Q: The target is the KH type-2 domain of small ribosomal subunit protein uS3 from Acidovorax sp.: VREYLKAKLKNAAVSRILIERPAKNARITIFSARPGVVIGKKGEDIENLKKELATRLGVPVAVNIEEVR

The starting binder is an antibody Fv: VH: QVQLQQSGPRLVRPSQTLSLTCAISGDSVDNDDSVWSWIRQSPSRGLEWLGRTYWDGRWKNDYAVSVKSRITVNPDTSRNQFTLQLNSVTPEDTALYYCARTHETEEMGYTVNFDYWGQGTLVTVSS VL: QSALTQPASVSGSPGQSITISCTGTSSDGGSLVLVNWYQQHPDKAPKVLLYEGNRRASGVSSRFSGSKSGNTASLTISGLQAEDQADYHCSSYSVSEIFVFGGGTKLTVL

A model of the two together, with the target as the first chain:
């Protein structure tokens, strides 16, 4: 999962990826200096990312973005 | 320059449907870089985003959870406008309604910058 | 209530600097992402001042600046002028709600 995210988001100035597994869910936090690029036009990229992560992890996935400077 | 001109009734009775229109000049409703939203404002809740429509190879919509069961936002390419319908209104729907645009490019990605707004329509829901 | 907390009112005298805060809640991933600030004069639509935290919209004075520290974004207005008297709103991206706004802050210039 971490390697997939690093490759997928290589152009989004990601500094850190935090992965948490509360209960029967997963919560992934992406720290980026370019959050608009992570989200993508019309929110398309983050929606696709959520679907792919849910498939890879086999559980519902929440994705959070932290904007860093 | 882009201008958004709103029209629609100012008084709506409870249980009826609130309908507003936003006419666009200086841009096209089917411009694939533009997203068209409705936002309302009340003293108790401040600004509240309601929903949007946009062209992305097909027409797509997103609606706020608070109104999702009652709202429809539709484009009209022949008249270059988009509309709001909010069903089953109550006095809590009394607000100043705005249409607004965001403009997104591949370079910047997603933005929440509402760069053009309509003039606003105060809609009162009262019997 | 609003997902973003702003003070209801602030005031300042001409020439002073003032700051308006916008704080996210932690309950819904309350991180501030892509913060915008809007100015709204009476009977007018909101007008974007700052987007993406601190980028000024075209024609906006350099007296307006934005910053973020932790879960709080701030709008600073330096050299306060009478025409700055208005309502100010913050907004943020939200994964679950798409857009969220603060409750608004009324700025009074004394």
């Amino acid at each position: 999962v971490r390697e997939y995210l690093k490759a997928k988001l290589k152009n989004a100035a990601v500094s850190r990826i935090l992965i948490e597994r509360p209960a029967k869910n997963a919560r992934i936090t992406i720290f980026s200096a370019r959050p608009g690029v992570v989200i993508g036009k019309k929110g398309e990229d983050i929606e696709n990312l959520k679907k792919e992560l849910a498939t890879r992890l086999g559980v519902p996935v929440a994705v959070n973005i932290e904007e860093v400077r | 320059q882009v201008q958004l001109q709103q029209s629609g009734p100012r008084l709506v009775r409870p249980s009826q449907t609130l309908s507003l229109t936003c006419a666009i000049s200086g841009d096209s409703v089917d411009n694939d870089d533009s997203v068209w939203s409705w936002i309302r404002q009340s003293p108790s809740r401040g600004l509240e985003w309601l929903g949007r429509t946009y062209w992305d190879g097909r027409w797509k919509n997103d609606y706020a959870v608070s109104v999702k069961s009652r709202i429809t936002v539709n484009p009209d390419t022949s008249r270059n406008q988009f509309t709001l319908q909010l069903n089953s209104v109550t006095p809590e729907d009394t607000a100043l309604y705005y249409c607004a645009r965001t403009h997104e490019t591949e370079e910047m990605g997603y933005t929440v910058n509402f760069d053009y707004w309509g003039q606003g329509t105060l809609v009162t829901v009262s019997s | 209530q609003s997902a973003l907390t702003q003070p209801a009112s602030v005031s300042g005298s001409p020439g002073q600097s003032i700051t308006i805060s916008c704080t996210g809640t932690s309950s819904d991933g309350g991180s501030l992402v892509l913060v915008n600030w809007y100015q709204q004069h009476p009977d007018k639509a909101p007008k974007v001042l700052l987007y993406e935290g601190n980028r000024r919209a075209s024609g906006v004075s350099s007296r307006f600046s934005g910053s973020k520290s932790g879960n709080t974004a701030s709008l600073t207005i330096s050299g306060l002028q009478a025409e700055d008297q208005a309502d100010y709103h913050c907004s943020s991206y939200s994964v679950s709600e798409i857009f969220v706004f603060g409750g608004g802050t009324k700025l009074t210039v004394l």

Where do they meet?

A: The heavy chain surrounds a target loop carrying Lys41 and Lys42, next to acidic Glu44 and Glu47. The light chain covers the target's nonpolar Pro35 and Ile39 and a strand from Val63 to Glu67. All structures and binding effects here are computed predictions, not experimental results.

Numbering is sequential along each chain. Binder residues are marked heavy-chain or light-chain; all others are the target's.

Q: Round 1 changes light-chain Ser31 to Thr and light-chain Ile98 to Lys. The serine hydrogen-bonds to Glu66; the isoleucine has no stable contact. What happens?

A: The predicted effect is neutral, so the starting design stays. Threonine keeps the bond and lysine forms a salt bridge with Glu47, but losses at Lys41 and Glu67 may offset that.

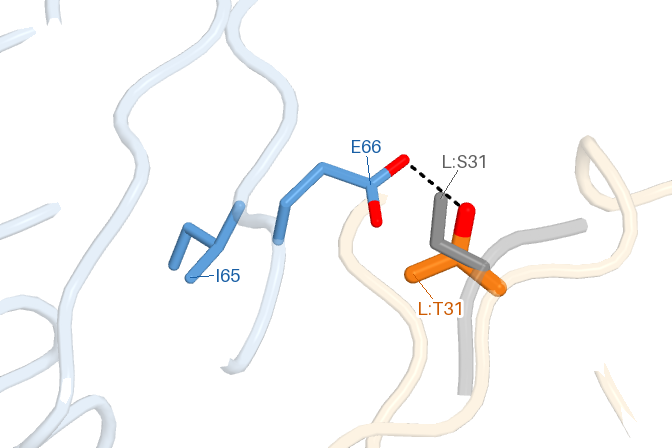
Light-chain Ser31 to Thr near Ile65 and Glu66, with the old side chain gray, the new orange and target residues blue. Only one of the repeated predictions is pictured each time, with dashes for its possible hydrogen bonds; only those that persist from model to model count as bonds in the text.

Q: Round 2 makes heavy-chain Glu106 to Arg and light-chain Gly29 to Gln. The glutamate salt-bridges Lys41, and the glycine grazes Asn64.

A: The prediction is essentially unchanged. Arginine puts like charge beside Lys41, perhaps balanced by a new bridge from heavy-chain Asp32 to Lys42. Glutamine finds no partner.

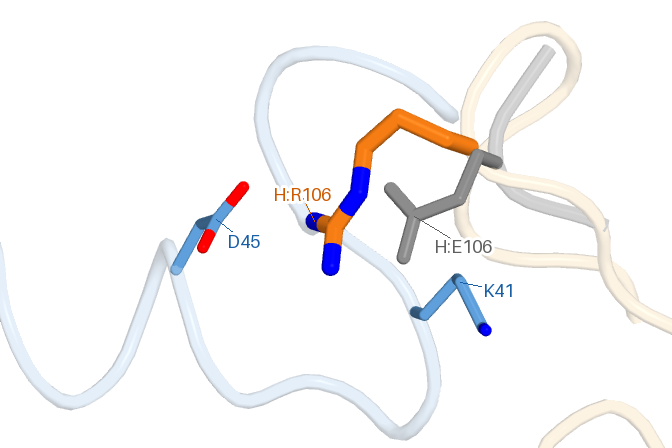
Heavy-chain Glu106 to Arg, with target Lys41 and Asp45.

Q: What about round 3, heavy-chain Met108 to His and light-chain Ser31 to Phe? Methionine brushes Gly36 and Val37; serine bonds to Glu66.

A: This is neutral too. Histidine remains peripheral, while phenylalanine lies against Asn64 and Glu66, apparently an even trade for the hydrogen bond.

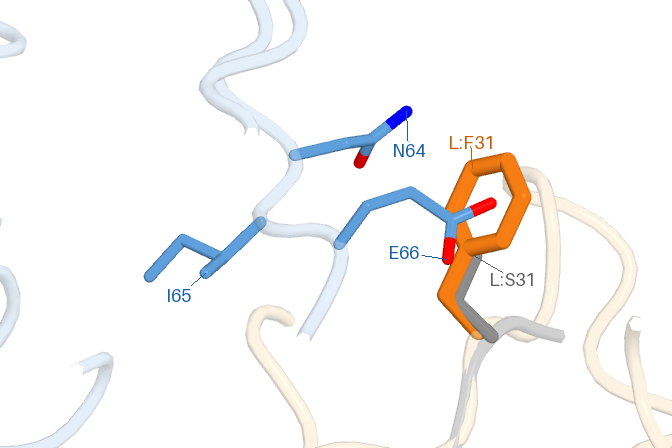
Light-chain Ser31 to Phe, with target Asn64, Ile65 and Glu66.

Q: Round 4 combines heavy-chain Thr102 to Ile with light-chain Ile98 to Lys. Both sit in CDR3 loops without steady target contact.

A: The predicted effect is positive, making this the best design so far. The lysine pairs with Glu47, and heavy-chain Lys60 with Glu44; the isoleucine makes no lasting contact. Charge matching plausibly helps, but round 1 had the same lysine without benefit, so neither mutation earns sole credit.

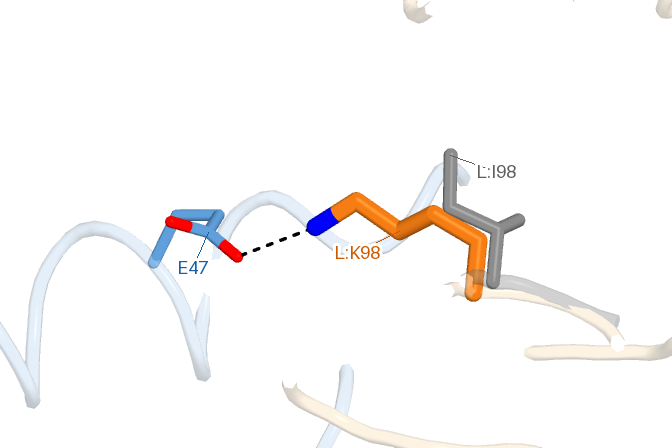
Light-chain Ile98 to Lys, with target Glu47.

Q: On that design, round 5 tries light-chain Ser31 to Arg and light-chain Leu34 to Tyr. Serine bonds to Glu66; leucine touches Pro35 and has a backbone bond with Glu67.

A: The prediction hardly moves. Arginine bridges to Glu66 and tyrosine extends to Gly36 and Ile39, but heavy-chain Asp33 loses its Lys41 bridge, possibly cancelling the gains.

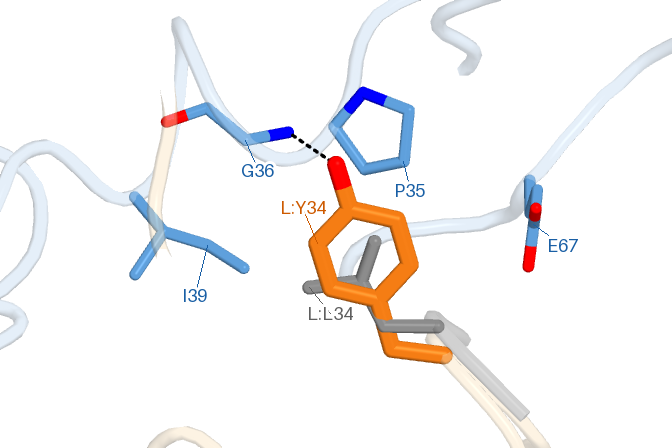
Light-chain Leu34 to Tyr, with target Pro35, Gly36, Ile39 and Glu67.

Q: Round 6 takes heavy-chain Ser34 to Asp and heavy-chain Val112 to Lys. Neither original residue holds the target.

A: The predicted effect is slightly positive, and both carry forward. Aspartate grazes Lys42, while lysine hydrogen-bonds to the Gly40 backbone. Its long reach may help secure the loop, though the mutations are not tested separately.

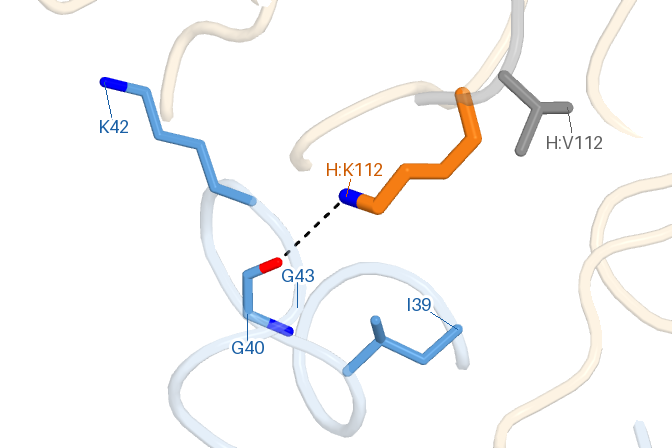
Heavy-chain Val112 to Lys, with target Ile39, Gly40, Lys42 and Gly43.

Q: In round 7, it's heavy-chain Gly109 to Ile and light-chain Tyr93 to Leu. Glycine skims Gly36 and Val37; tyrosine rests on Ile39.

A: Here the predicted effect is strongly negative. Leucine still meets Ile39, but isoleucine presses against Gly40 and Lys41, which heavy-chain Tyr110 leaves. Bulk in place of a flexible glycine may distort CDR-H3, and losing the aromatic ring may also matter.

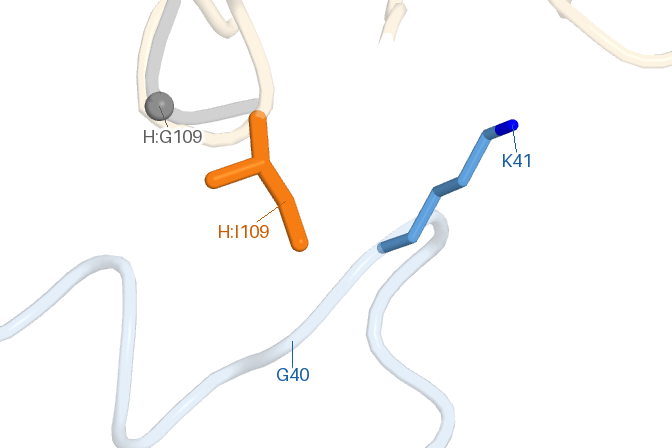
Heavy-chain Gly109 to Ile, with target Gly40 and Lys41 and the old binder overlaid on the new pose.

Q: Round 8 swaps CDR-H2 aromatics: heavy-chain Tyr54 to Phe and heavy-chain Trp55 to Tyr. Tyrosine touches Lys42 and bonds to Glu44; tryptophan has a backbone bond with Lys42.

A: The pair comes out neutral. Both Lys42 contacts survive, suggesting that the hydroxyl's bond to Glu44 is dispensable here.

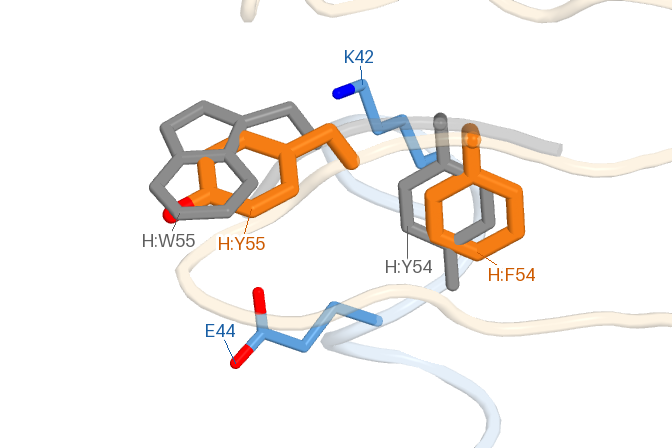
Heavy-chain Tyr54 to Phe and Trp55 to Tyr, with target Lys42 and Glu44.

Q: And round 9, heavy-chain Glu104 to Asp with light-chain Ser31 to Leu? Glutamate lies against Lys41 and Lys42, bonding to the latter's backbone; serine now only brushes Ile65 and Glu66.

A: The predicted effect is negative. Aspartate keeps the bond but not the Lys42 packing, and leucine finds no stable contact. An unpartnered greasy side chain near an acidic strand could be the cost.

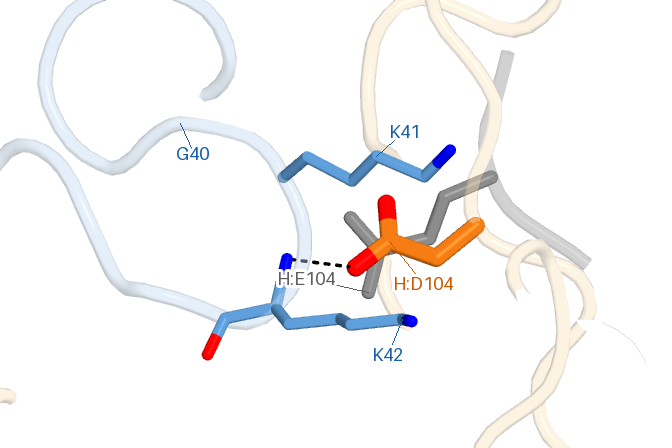
Heavy-chain Glu104 to Asp, with target Gly40, Lys41 and Lys42.

Q: Round 10 brings heavy-chain Asp32 to Glu and heavy-chain Lys60 to Asn. Aspartate has backbone bonds with Lys41 and Lys42; lysine bridges to Glu44.

A: They have a negative predicted effect. Glutamate preserves those bonds, but the shorter, uncharged asparagine loses Glu44. That bridge also vanishes in neutral round 8, so light-chain contacts lost at Pro35 and Glu67 may contribute.

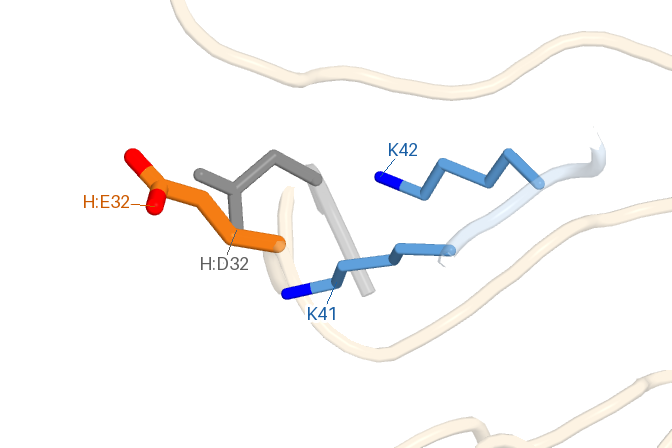
Heavy-chain Asp32 to Glu, with target Lys41 and Lys42.

Q: Round 11 pairs light-chain Ser31 to Leu with light-chain Gly53 to Val. Serine skims Ile65 and Glu66; glycine has no steady partner.

A: The prediction is negative. Leucine meets Asn64 and valine grazes Glu67, while light-chain valines elsewhere lose packing at Pro35 and Ile65. The added bulk may shift the chain on this nonpolar surface.

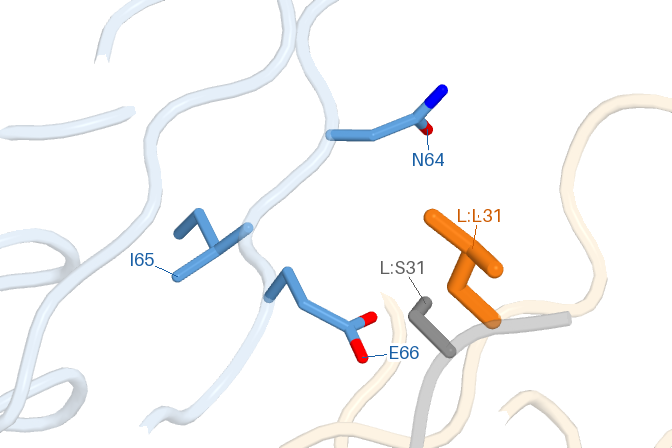
Light-chain Ser31 to Leu, with target Asn64, Ile65 and Glu66.

Q: How about round 12, light-chain Val35 to Asn and light-chain Val95 to Leu? The first brushes Glu67; the second sits against Ile46 and Ile65.

A: Their predicted effect is negative. Asparagine only skims Glu67 and Arg69, and leucine touches Ile39, Ile46 and Val63 loosely. Together they may seat the light chain less well, but neither can be blamed alone.

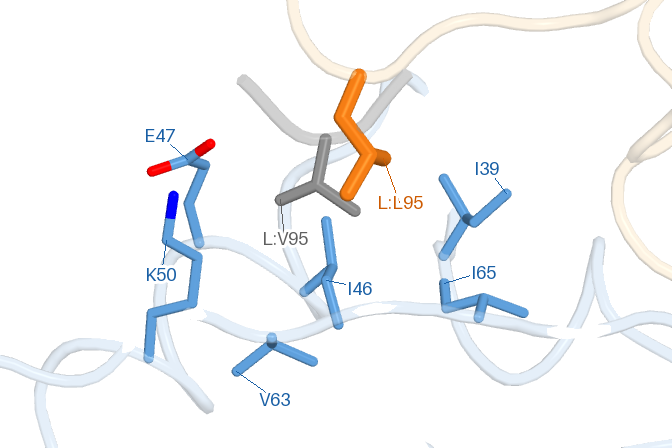
Light-chain Val95 to Leu, with target residues including Ile39, Ile46, Val63 and Ile65.

Q: Round 13 makes heavy-chain Arg52 to Glu and heavy-chain Trp55 to Glu. Both old residues hydrogen-bond with Lys42.

A: That gives a negative predicted effect. Heavy-chain Glu55 keeps its backbone bond, heavy-chain Glu52 hardly reaches Lys42, and the Glu44 salt bridge goes. Extra acid near Glu44 probably brings repulsion.

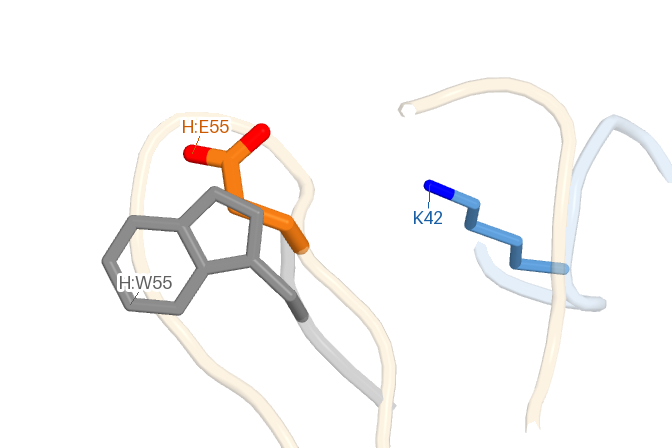
Heavy-chain Trp55 to Glu, with target Lys42.

Q: Round 14 tries heavy-chain Asp56 to Ser and light-chain Ser31 to Thr. Aspartate lies near Glu44; serine grazes Ile65 and Glu66.

A: A slightly positive predicted effect makes this the best design so far. The new serine hydrogen-bonds to Glu44, while threonine's contacts stay faint. Replacing charge repulsion with a bond is the likely reason, though it is not isolated.

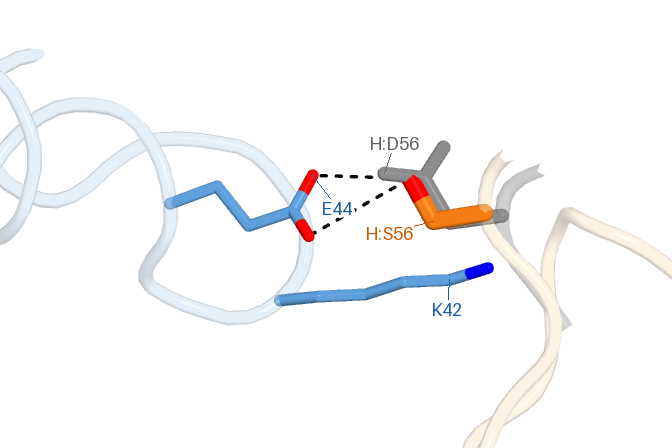
Heavy-chain Asp56 to Ser, with target Lys42 and Glu44.

Q: Round 15 has heavy-chain Tyr54 to Lys and light-chain Thr31 to Phe. Tyrosine lies against Lys42 and Glu44, bonding to the latter; threonine brushes Ile65 and Glu66.

A: The predicted effect is negative. Lysine bridges to Glu44 and phenylalanine touches Glu66, but heavy-chain Arg52 and heavy-chain Ser56 lose their hydrogen bonds. The bridge may not repay that disruption.

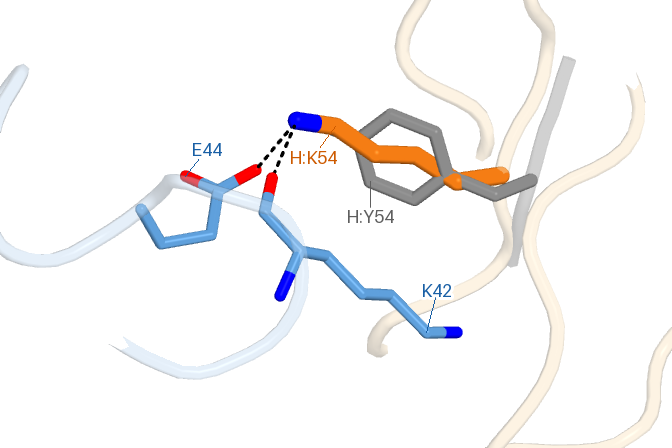
Heavy-chain Tyr54 to Lys, with target Lys42 and Glu44.

Q: Round 16 joins heavy-chain Glu104 to Asp with light-chain Val95 to Leu. Glutamate holds Lys41 and Lys42; valine touches Ile46, Lys50 and Ile65.

A: No real change is predicted. Aspartate keeps the bond to Lys42's backbone, and leucine retains Ile46. This tolerance suggests that their partner mutations matter in rounds 9 and 12, although the background differs.

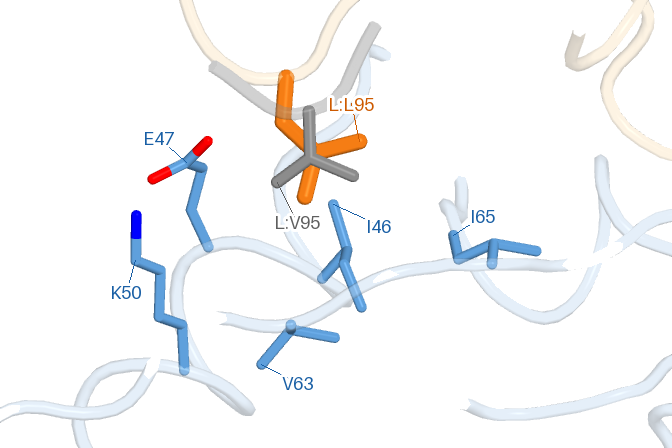
Light-chain Val95 to Leu, with target residues including Ile46, Lys50 and Ile65.

Q: What of round 17, heavy-chain Asp33 to Trp and heavy-chain Lys112 to Thr? Aspartate salt-bridges Lys41; lysine bonds to the Gly40 backbone.

A: The effect is predicted to be negative. Tryptophan lies against Lys41 without pairing its charge, and threonine loses Gly40. Removing both polar links probably loosens the hold on the loop.

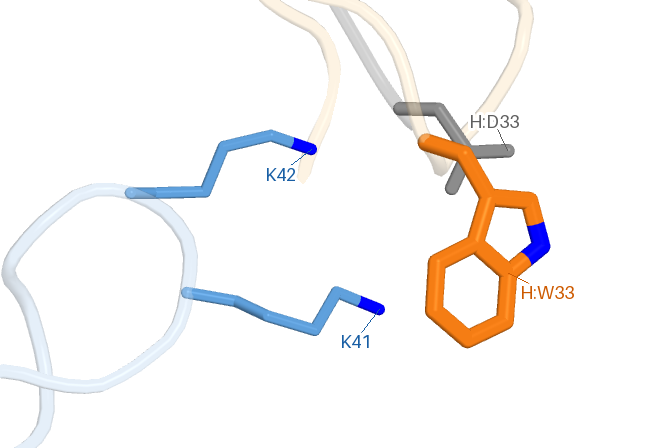
Heavy-chain Asp33 to Trp, with target Lys41 and Lys42.

Q: Round 18 changes heavy-chain Tyr54 to Gln and heavy-chain Glu104 to Asp. Tyrosine contacts Lys42 and Glu44; glutamate contacts Lys41 and Lys42.

A: The predicted effect is neutral. Glutamine still touches Lys42 and bonds to Glu44, and aspartate keeps glutamate's contacts, so both seem adequate substitutes.

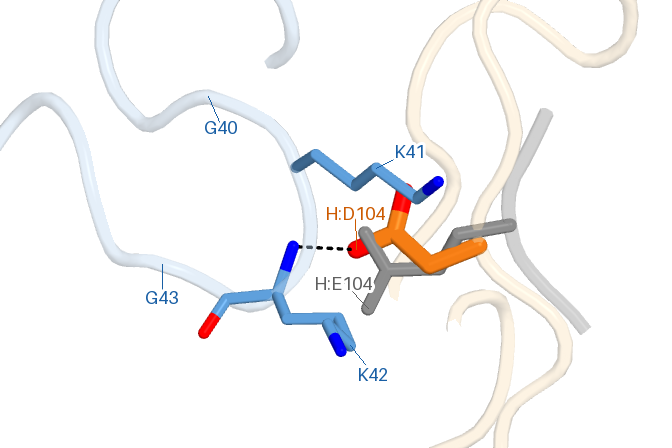
Heavy-chain Glu104 to Asp, with target Gly40, Lys41, Lys42 and Gly43.

Q: Round 19 takes heavy-chain Gly109 to Leu and light-chain Tyr93 to Leu. Glycine skims Arg34, Gly36 and Val37; tyrosine rests on Ile39.

A: The prediction comes out negative. The heavy-chain leucine meets Arg34 and Val37, while the light-chain leucine scarcely reaches Ile39. As in round 7, the lost glycine, the lost ring or both could be responsible.

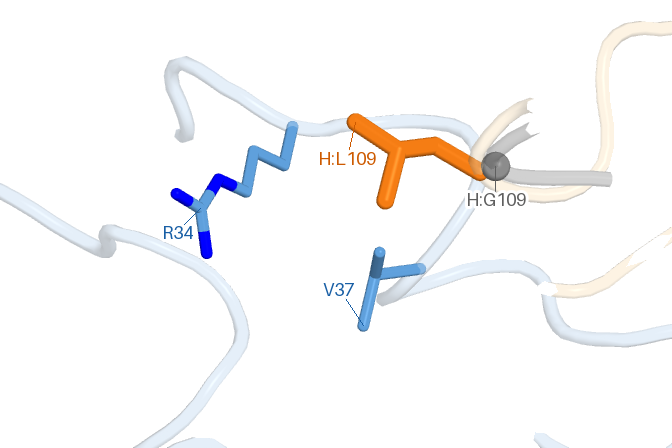
Heavy-chain Gly109 to Leu, with target Arg34 and Val37.

Q: Which design is best overall?

A: The one from round 14: VH: QVQLQQSGPRLVRPSQTLSLTCAISGDSVDNDDDVWSWIRQSPSRGLEWLGRTYWSGRWKNDYAVSVKSRITVNPDTSRNQFTLQLNSVTPEDTALYYCARIHETEEMGYTKNFDYWGQGTLVTVSS VL: QSALTQPASVSGSPGQSITISCTGTSSDGGTLVLVNWYQQHPDKAPKVLLYEGNRRASGVSSRFSGSKSGNTASLTISGLQAEDQADYHCSSYSVSEKFVFGGGTKLTVL

It carries heavy-chain Asp34, Ser56, Ile102 and Lys112, plus light-chain Thr31 and Lys98. Relative to the start, the predicted effect is strongly positive, with moderate confidence in the modelled interface.

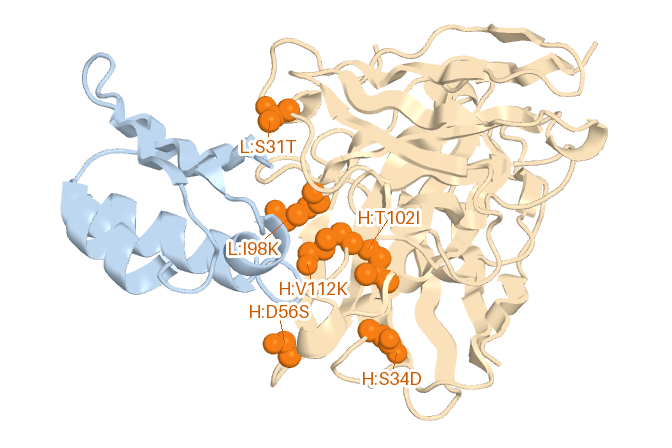
The final complex, with the target pale blue, the binder pale orange and side chains that differ from the start as orange spheres.

Q: So what does this target want from a binder?

A: The predictions favor matching charge locally. Around Lys41 and Lys42, that means acids at heavy-chain 33 and 104, with long donors at heavy-chain 52 and 112 reaching the loop's backbone. Around Glu44 and Glu47, it means lysines at heavy-chain 60 and light-chain 98, a small neutral donor at heavy-chain 56, and an aromatic or glutamine at heavy-chain 54. Light-chain Val33, Leu34, Tyr93 and Val95 supply nonpolar cover for the target's Pro35, Ile39, Ile46 and Ile65.

Because the mutations come in pairs, the warnings are tentative. The predictions disfavor extra acids near Glu44, leucine at light-chain 31, stripping polar links from the lysine loop, and enlarging heavy-chain Gly109 while removing the ring of light-chain Tyr93.